Client: Which surface of the target does the binder cover? The target is the epsilon subunit of F0F1 ATP synthase from Psychroflexus, possibly only one domain of it, and the binder is a nanobody. Residues are numbered sequentially along each chain as shown.
Target sequence: MHLEIVSPEDIILSEEVKSVSVPGMSGEFQILDNHAPVVSVLQKGTIKLDSSVTLPKKSKDKFYEKESKYNFDISGGVIELQDNKVVILID
Starting binder sequence: QVQLAESGGGLVQPGGSLRLSCSASGGNVRFFAMGWYRQAPGKQRELVASIFSLLFGNTNYADSVKGRFTISRDNVEKRVYLEMNNLKPEDTAVYYCNAGWGSREYWGQGTQVTVSS

Predicted starting complex, target first:
């Protein structure tokens, strides 16, 4: 599935991923290929990606590795998902 | 910084049509929620139409314009349009383009639409 993580001024990530985990208002949830359509608010927490993803040099320092995953801390946001396209809007 | 510029306003007779355009620049404008508001003299600014979902293409319209106005966006040209058909005198107002992202909100300077015989 294609994942974009974007802020108003930057594209943090735009890559093909196997999975992404996000901090939903009711707790963490994971998205895999062919997930049903979603629009959801995200709370403060961590976005987690599989370590096979190639991180762009411009944003690499925003991620840290933990338990064989790339982790990216956010203060909140919105996730939209349809047709194996995921967009995460952060501030 | 996001900047918005409206165009396409003017004087038109009742029953006529206009197409408003809003150009957007700065930032990742294709991901913003976009909309049109209007304000007539002595009235509060009101929502006319919005596109509030990036992937689903969801739109919202004021009841007074449903079936007559159509909002659309072109992410290649970074523009948002308002097609206004069957215009009425009560549509006379300054029309504003709006862009939103969380708590961030941006406005254009407005374009005058006047519907008069």
């Amino acid at each position: 599935m294609h994942l974009e993580i974007v802020s108003p001024e930057d594209i943090i990530l735009s890559e093909e991923v196997k999975s992404v985990s996000v901090p939903g208002m009711s707790g963490e949830f994971q998205i895999l290929d062919n997930h049903a359509p979603v629009v959801s608010v995200l709370q403060k927490g961590t976005i987690k990606l599989d370590s096979s993803v190639t991180l762009p040099k411009k944003s690499k320092d925003k991620f840290y590795e933990k338990e064989s995953k790339y982790n990216f801390d956010i203060s909140g946001g919105v996730i939209e998902l349809q047709d194996n396209k995921v967009v995460i809007l952060i501030d | 910084q996001v900047q918005l510029a409206e165009s396409g306003g003017g004087l038109v007779q009742p029953g006529g049509s206009l197409r408003l355009s809003c150009s957007a620049s700065g930032g990742n404008v294709r991901f913003f929620a976009m909309g049109w508001y209007r304000q007539a003299p002595g009235k509060q600014r009101e929502l006319v139409a919005s596109i509030f979902s990036l992937l689903f293409g969801n739109t919202n319209y004021a009841d007074s314009v449903k079936g007559r106005f159509t909002i659309s966006r072109d992410n290649v040209e970074k523009r948002v349009y308002l097609e206004m058909n069957n215009l009425k005198p009560e549509d006379t107002a300054v029309y504003y383009c709006n862009a939103g992202w969380g708590s961030r909100e941006y406005w254009g300077q407005g374009t005058q639409v006047t519907v008069s015989s």

Consultant: It covers a mostly greasy patch of strands edged with acids. Val6, Val87, Leu89 and Ile90 of the target form the nonpolar middle, with Pro8 in a loop beside them. Glu4, Glu9, Glu80 and Asp91 supply negative charge around it. The binder reaches this patch with all three of its variable loops, CDR1, CDR2 and CDR3. Its Arg30 pairs with Glu4 and its Arg104 with Asp91, while Phe31 and Trp101 lie against the greasy middle. The structures and the binding outcomes discussed here are all computed; none is measured.

Client: Then I'll take the replacements in order, each made on the running best, which for now is the starting binder. The first is Phe31Lys in CDR1. Phe31 lies against the target's Glu4, Val6, Val87 and Leu89. Where does the design stand relative to the running best?

Consultant: Far behind it, by prediction, so Phe31 stays. The model gives no reliable pose for Lys31, so its new contacts are unknown. A likely reason is that a charged side chain suits Val6, Val87 and Leu89 poorly, even with Glu4 nearby.

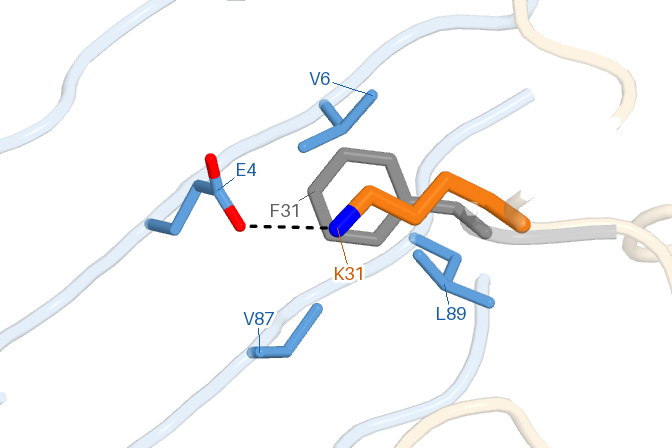
Phe31Lys in close-up, with the old side chain gray, the new one orange and the target's Glu4, Val6, Val87 and Leu89 blue. Here and below, any dashes link polar atoms that lie close in one sampled model; some don't hold up in repeat predictions, and the text doesn't count them.

Client: The next design pairs Gly27Asp with Phe31Val, both in CDR1. Gly27 only grazes the target's Pro8 and Glu9, and Phe31 has the greasy contacts just described. Does the pair make the binder stick better?

Consultant: No, predicted binding gets worse, and the running best is unchanged. Neither new residue is placed with confidence. Valine is nonpolar but much smaller than phenylalanine, so it probably covers less of the patch. Asp27 may matter too, and nothing here separates the two.

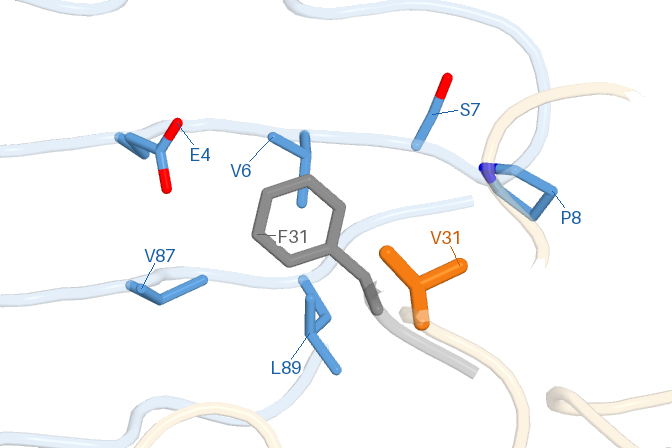
Phe31Val in close-up, with the target's Glu4, Val6, Ser7, Pro8, Val87 and Leu89.

Client: Now Asn28Ile in CDR1 with Ser53Gly in CDR2. The Asn28 side chain hydrogen-bonds to the backbone of the target's Ser7 and Asp10, its backbone bonds to that of Pro8, and it also rests against Pro8. Ser53 hydrogen-bonds to Glu80. How would you characterise the outcome?

Consultant: Impaired binding, as modelled, so both original residues stay. The new contacts can't be read with any confidence. Glycine has no side chain with which to hold Glu80, which may be part of the cost, but the two changes can't be told apart.

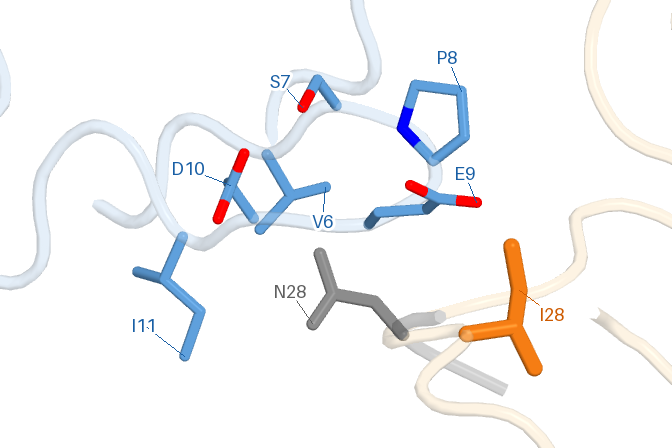
Asn28Ile in close-up, with the target's Val6, Ser7, Pro8, Glu9, Asp10 and Ile11.

Client: Trp101Phe, alone, in CDR3. Trp101 spreads over the target's Val6, Ser7, Pro8, Leu89 and Ile90, and its side chain hydrogen-bonds to the backbone of Ile90. Is this design an improvement over the running best?

Consultant: No, it's a predicted step backward, and Trp101 remains. There is no dependable pose for Phe101 here. Phenylalanine is smaller and has no polar group to replace the bond to Ile90, which probably explains the loss.

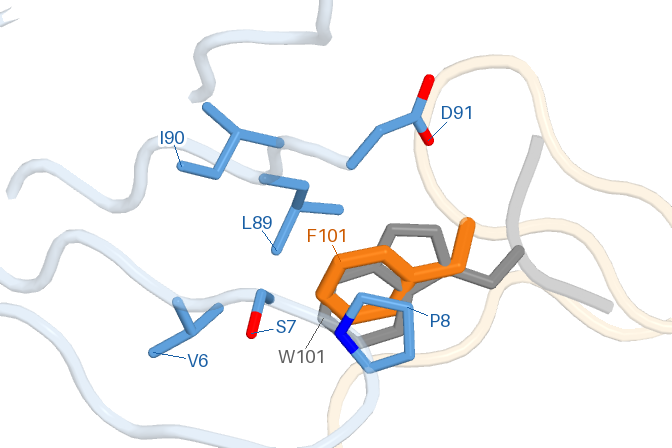
Trp101Phe in close-up, with the target's Val6, Ser7, Pro8, Leu89, Ile90 and Asp91.

Client: A design with Phe56Tyr in CDR2 and Trp101Tyr in CDR3. Phe56 covers the target's Pro37, Val38, Val39 and Gln82, and Trp101 has the contacts we just went through. Is it a help, a hindrance or neither?

Consultant: A hindrance, and a large one in the predictions; neither replacement is kept. The model is unsure where both tyrosines sit. Tyrosine covers less surface than tryptophan, which may count at position 101, but the design doesn't show how the loss divides between the two sites.

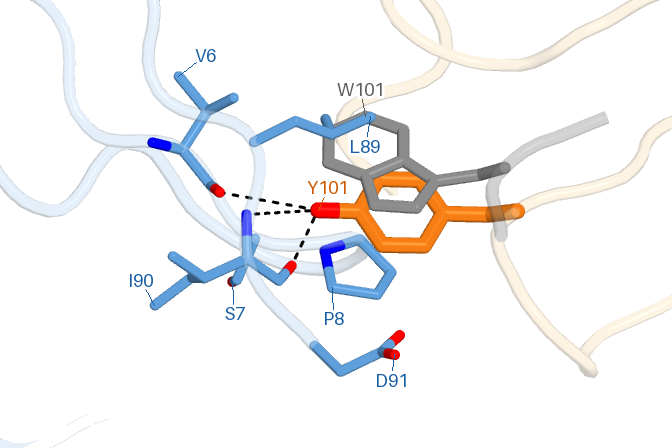
Trp101Tyr in close-up, with the target's Val6, Ser7, Pro8, Leu89, Ile90 and Asp91.

Client: Trp101Phe again, now together with its neighbour Gly102Leu. Trp101 still has its wide contact and its bond to Ile90, while Gly102 has no steady contact with the target. Does this pair reduce binding?

Consultant: No, it is predicted to increase it, and the pair enters the running best. Phe101 keeps Val6, Ser7, Pro8 and Leu89 but gives up Ile90. Leu102 now covers Gly77, Val78, Leu89, Ile90 and Asp91. Asn28 loses its bonds to Ser7 and Pro8. Because Phe101 alone falls behind, the gain appears to depend on Leu102, whose greasy side chain suits Val78, Leu89 and Ile90.

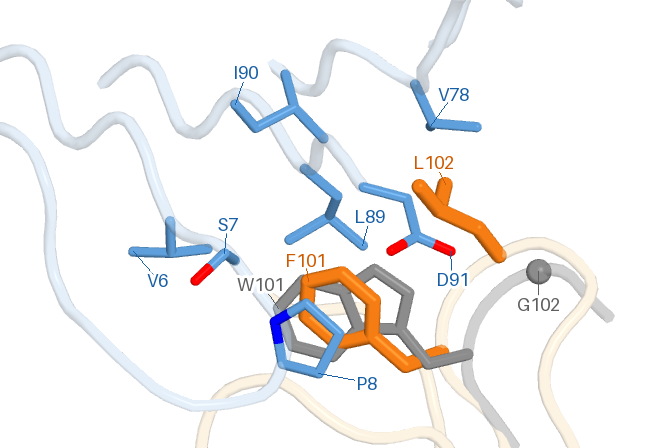
Trp101Phe and Gly102Leu in close-up, with the target's Val6, Ser7, Pro8, Val78, Leu89, Ile90 and Asp91.

Client: Leu55Tyr in CDR2. Leu55 lies against the target's Glu80, Leu81, Gln82, Lys85 and Val87, and its backbone hydrogen-bonds to Glu80. Where does this design stand?

Consultant: Level with the running best, by prediction, so Leu55 is retained. Tyr55 touches only Lys85 and Val87 and loses the backbone bond to Glu80. Meanwhile Asn28 regains its bonds to Ser7 and Pro8 and bonds to Asp10 as well. Those gains may offset the losses.

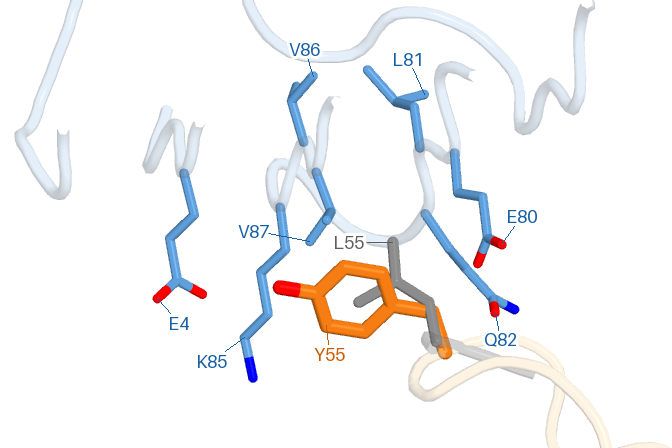
Leu55Tyr in close-up, with the target's Glu4, Glu80, Leu81, Gln82, Lys85, Val86 and Val87.

Client: Leu54Val, next door in CDR2. In the running best, Leu54 rests against the target's Leu89. Does valine there make the binder stick better?

Consultant: Yes, predicted binding improves, and Val54 is carried forward. It exchanges the contact with Leu89 for a backbone hydrogen bond to Glu80, and Asn28 recovers its bonds to Ser7 and Pro8. The smaller side chain may let the loop settle closer to Glu80, though that is only an inference.

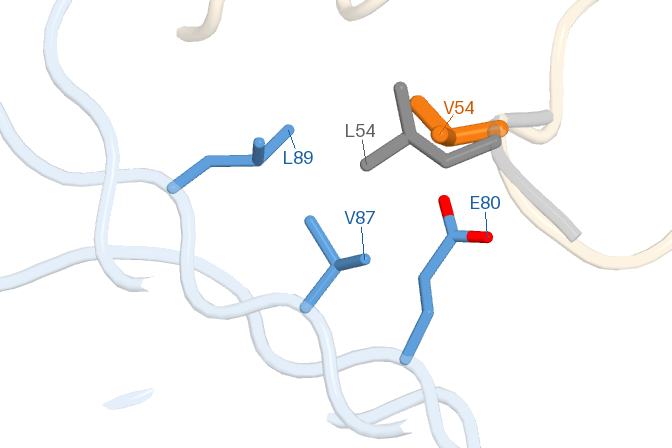
Leu54Val in close-up, with the target's Glu80, Val87 and Leu89.

Client: Leu55Arg in CDR2 with Phe101Met in CDR3. Leu55 has its broad contact from Glu80 to Val87 and its backbone bond to Glu80. Phe101 covers Val6, Ser7, Pro8 and Leu89. What is the outcome?

Consultant: Strongly impaired binding in the predictions, so neither is adopted. Arg55 forms a salt bridge with Glu80 but drops the other contacts of Leu55, and Met101 no longer reaches Val6. Ser53 also loses its bond to Glu80. One salt bridge probably doesn't repay the lost greasy contact, though the share of each replacement is unknown.

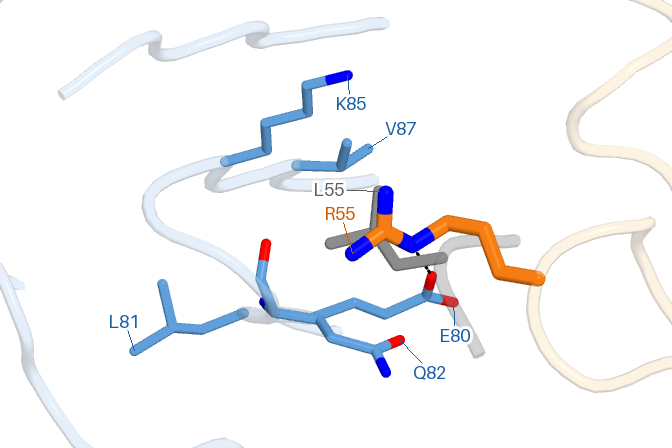
Leu55Arg in close-up, with the target's Glu80, Leu81, Gln82, Lys85 and Val87.

Client: Arg30Tyr in CDR1 with Phe101Trp in CDR3. Arg30 forms a salt bridge with the target's Glu4, and Phe101 has its usual four contacts. Is this an improvement?

Consultant: No, it's a step backward as computed, and the running best stands. Tyr30 has no steady contact with the target. Trp101 regains Ile90, including the bond to its backbone, but Leu102 lets go of Asp91 and Arg104 of Pro8. Losing the positive charge opposite Glu4 is a plausible cost, but the tryptophan may contribute as well.

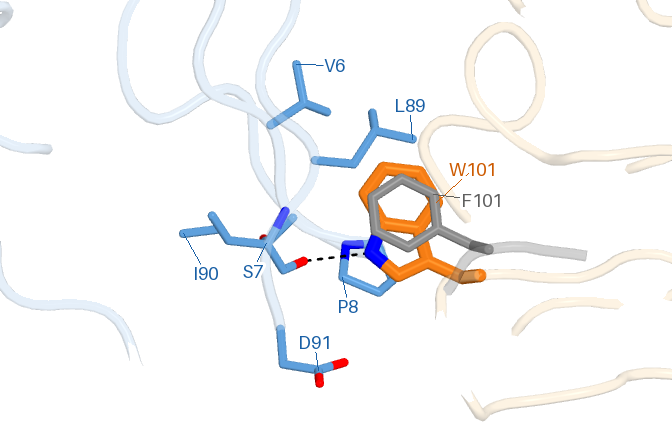
Phe101Trp in close-up, with the target's Val6, Ser7, Pro8, Leu89, Ile90 and Asp91.

Client: Phe32Ile in CDR1. Phe32 lies against the target's Pro8. What is your verdict?

Consultant: A hindrance, and by prediction a large one, so Phe32 stays. Ile32 touches Val78 instead of Pro8, and neighbouring Phe31 loses Glu4 and Val6. Isoleucine is greasy but lacks the flat aromatic ring that suits a proline, which may be why the contacts shift.

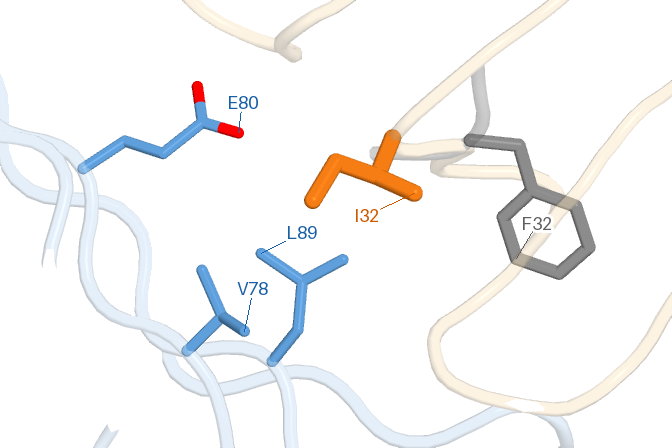
Phe32Ile in close-up, the old binder laid onto the new pose, with the target's Val78, Glu80 and Leu89.

Client: Phe56Thr in CDR2. Phe56 covers the target's Pro37, Val38, Val39 and Gln82. Does threonine reduce binding?

Consultant: No, predicted binding holds, without a gain that would displace Phe56. Thr56 touches only Gln82. The contacts don't explain why so much lost surface costs so little; perhaps this edge of the interface adds little to begin with.

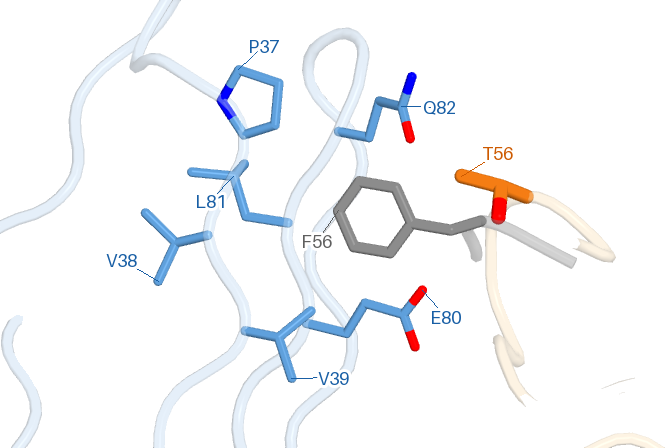
Phe56Thr in close-up, with the target's Pro37, Val38, Val39, Glu80, Leu81 and Gln82.

Client: Val54His in CDR2. Val54 holds Glu80 through its backbone hydrogen bond. Where does the histidine design stand?

Consultant: Behind the running best, by prediction, so Val54 is kept. His54 merely brushes Glu80 and Val87, and the backbone bond is gone. The larger, more polar side chain probably sits less well here.

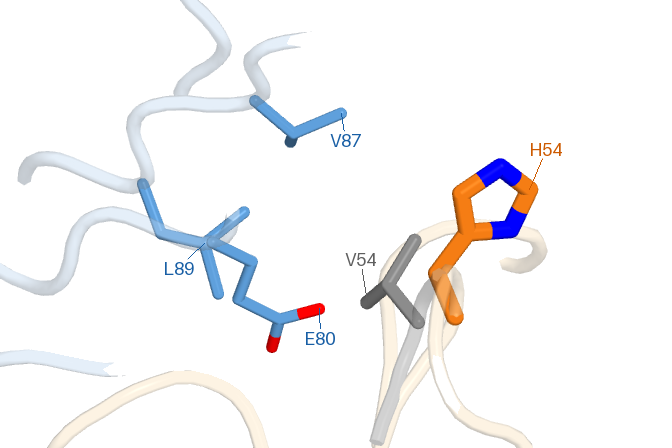
Val54His in close-up, with the target's Glu80, Val87 and Leu89.

Client: Asn28Ile returns, this time with Ser53Arg. Asn28 bonds to Ser7, Pro8 and Asp10 and lies against the last two. Ser53 hydrogen-bonds to Glu80. Does this design stick better?

Consultant: No, predicted binding is far worse, and both originals remain. Ile28 keeps only its contact with Pro8. Arg53 lies against Glu80 without the hydrogen bond that serine makes, while Arg104 gains a salt bridge with Glu9. The bulk of arginine may disturb the spot that small Ser53 fills, but again the two changes come together.

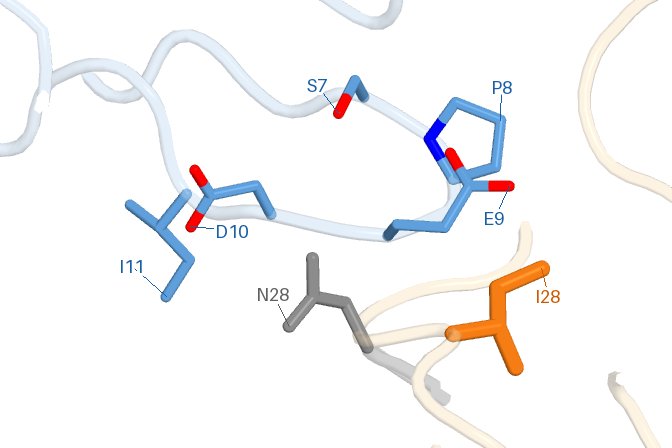
Asn28Ile in close-up, with the target's Ser7, Pro8, Glu9, Asp10 and Ile11.

Client: Val54Thr in CDR2 with Phe101Leu in CDR3. Val54 has its backbone bond to Glu80, and Phe101 covers Val6, Ser7, Pro8 and Leu89. How does it come out?

Consultant: Binding is heavily impaired in the predictions, so the running best is unchanged. Thr54 bonds to Glu80 through its side chain instead of its backbone, and Leu101 loses Val6. Ser103 gains hydrogen bonds to Asp91, evidently without making up the difference. Leucine's smaller, non-aromatic side chain may cover the patch less well, but threonine's part can't be excluded.

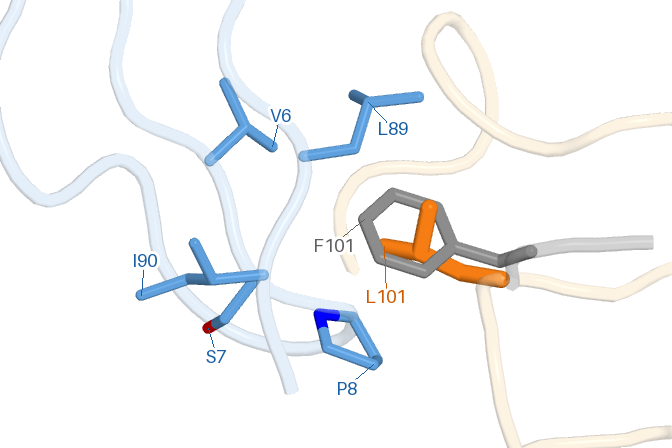
Phe101Leu in close-up, with the target's Val6, Ser7, Pro8, Leu89 and Ile90.

Client: Asn28Pro in CDR1. Asn28 has the same bonds to Ser7, Pro8 and Asp10 as before. Is proline there an improvement?

Consultant: Yes, a predicted improvement, and Pro28 joins the running best. It gives up every one of those hydrogen bonds but lies against Val6, Pro8, Glu9, Asp10 and Ile11. Arg104 also gains a salt bridge with Glu9, though it loses its packing against Asp91. The broader nonpolar contact probably outweighs the lost bonds.

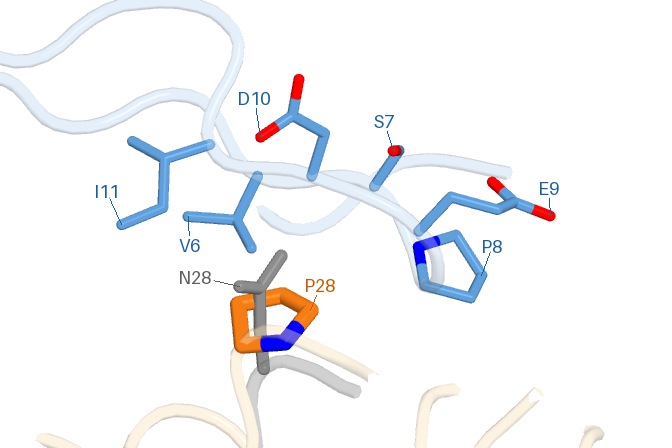
Asn28Pro in close-up, with the target's Val6, Ser7, Pro8, Glu9, Asp10 and Ile11.

Client: Leu55Tyr once more, now on the updated running best. Leu55 still covers Glu80, Leu81, Gln82, Lys85 and Val87 and makes its backbone bond to Glu80. A help, a hindrance or neither?

Consultant: A hindrance, by prediction, so Leu55 stays. Tyr55 again touches only Lys85 and Val87, and this time Val54 loses its backbone bond to Glu80 too. That second loss may be why tyrosine costs more here than it did earlier.

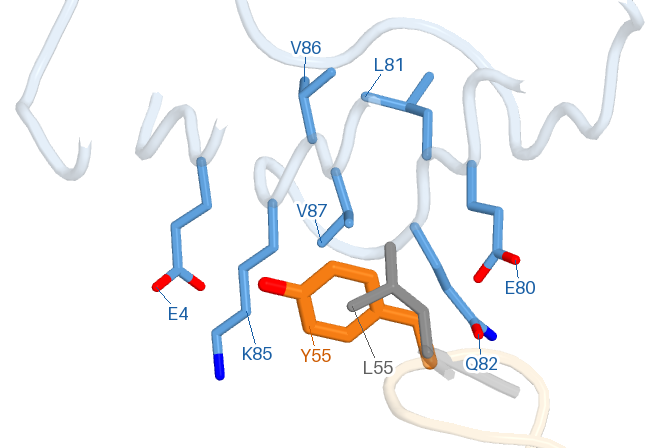
Leu55Tyr in close-up, with the target's Glu4, Glu80, Leu81, Gln82, Lys85, Val86 and Val87.

Client: That was the last replacement. Which design is best overall?

Consultant: The one carrying Asn28Pro, Leu54Val, Trp101Phe and Gly102Leu. It is predicted to bind far better than the starting binder, with a confident modelled interface.
Final binder sequence: QVQLAESGGGLVQPGGSLRLSCSASGGPVRFFAMGWYRQAPGKQRELVASIFSVLFGNTNYADSVKGRFTISRDNVEKRVYLEMNNLKPEDTAVYYCNAGFLSREYWGQGTQVTVSS

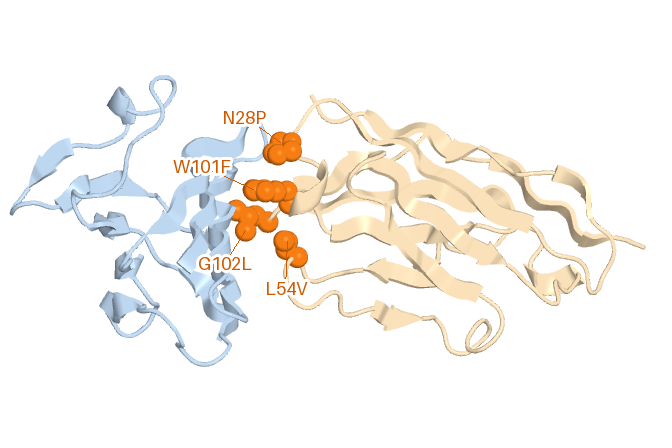
The whole final complex, with the target pale blue, the binder pale orange and the side chains that differ from the start as orange spheres.

Client: What, then, does this target want from a binder?

Consultant: The predictions favor greasy side chains over the middle of the patch and well-placed partners for the acids around it. In CDR1, keep phenylalanine at 31 and 32: lysine at 31 and isoleucine at 32 each cost a great deal alone. Proline suits 28, where isoleucine appears only in losing pairs. Arg30 is worth keeping for Glu4, though its one replacement came with a second change.

In CDR2, the modelled grip on Glu80 matters. Small, nonpolar valine is favored at 54 over leucine or histidine. Leucine is the safer choice at 55, since tyrosine is level at best and arginine fails in company. Ser53 also holds Glu80, but it was never changed alone. Position 56 looks tolerant, at least of threonine.

In CDR3, treat 101 and 102 together. Phenylalanine at 101 pays off with leucine at 102, not with glycine. Methionine, leucine and tyrosine at 101 all fall behind, but always beside another change. Arg104 pairs with Glu9 and Asp91 and was never replaced, so keeping it is sensible but untested. Above all, avoid putting charge into the greasy middle, or giving up broad contact there for a single polar bond.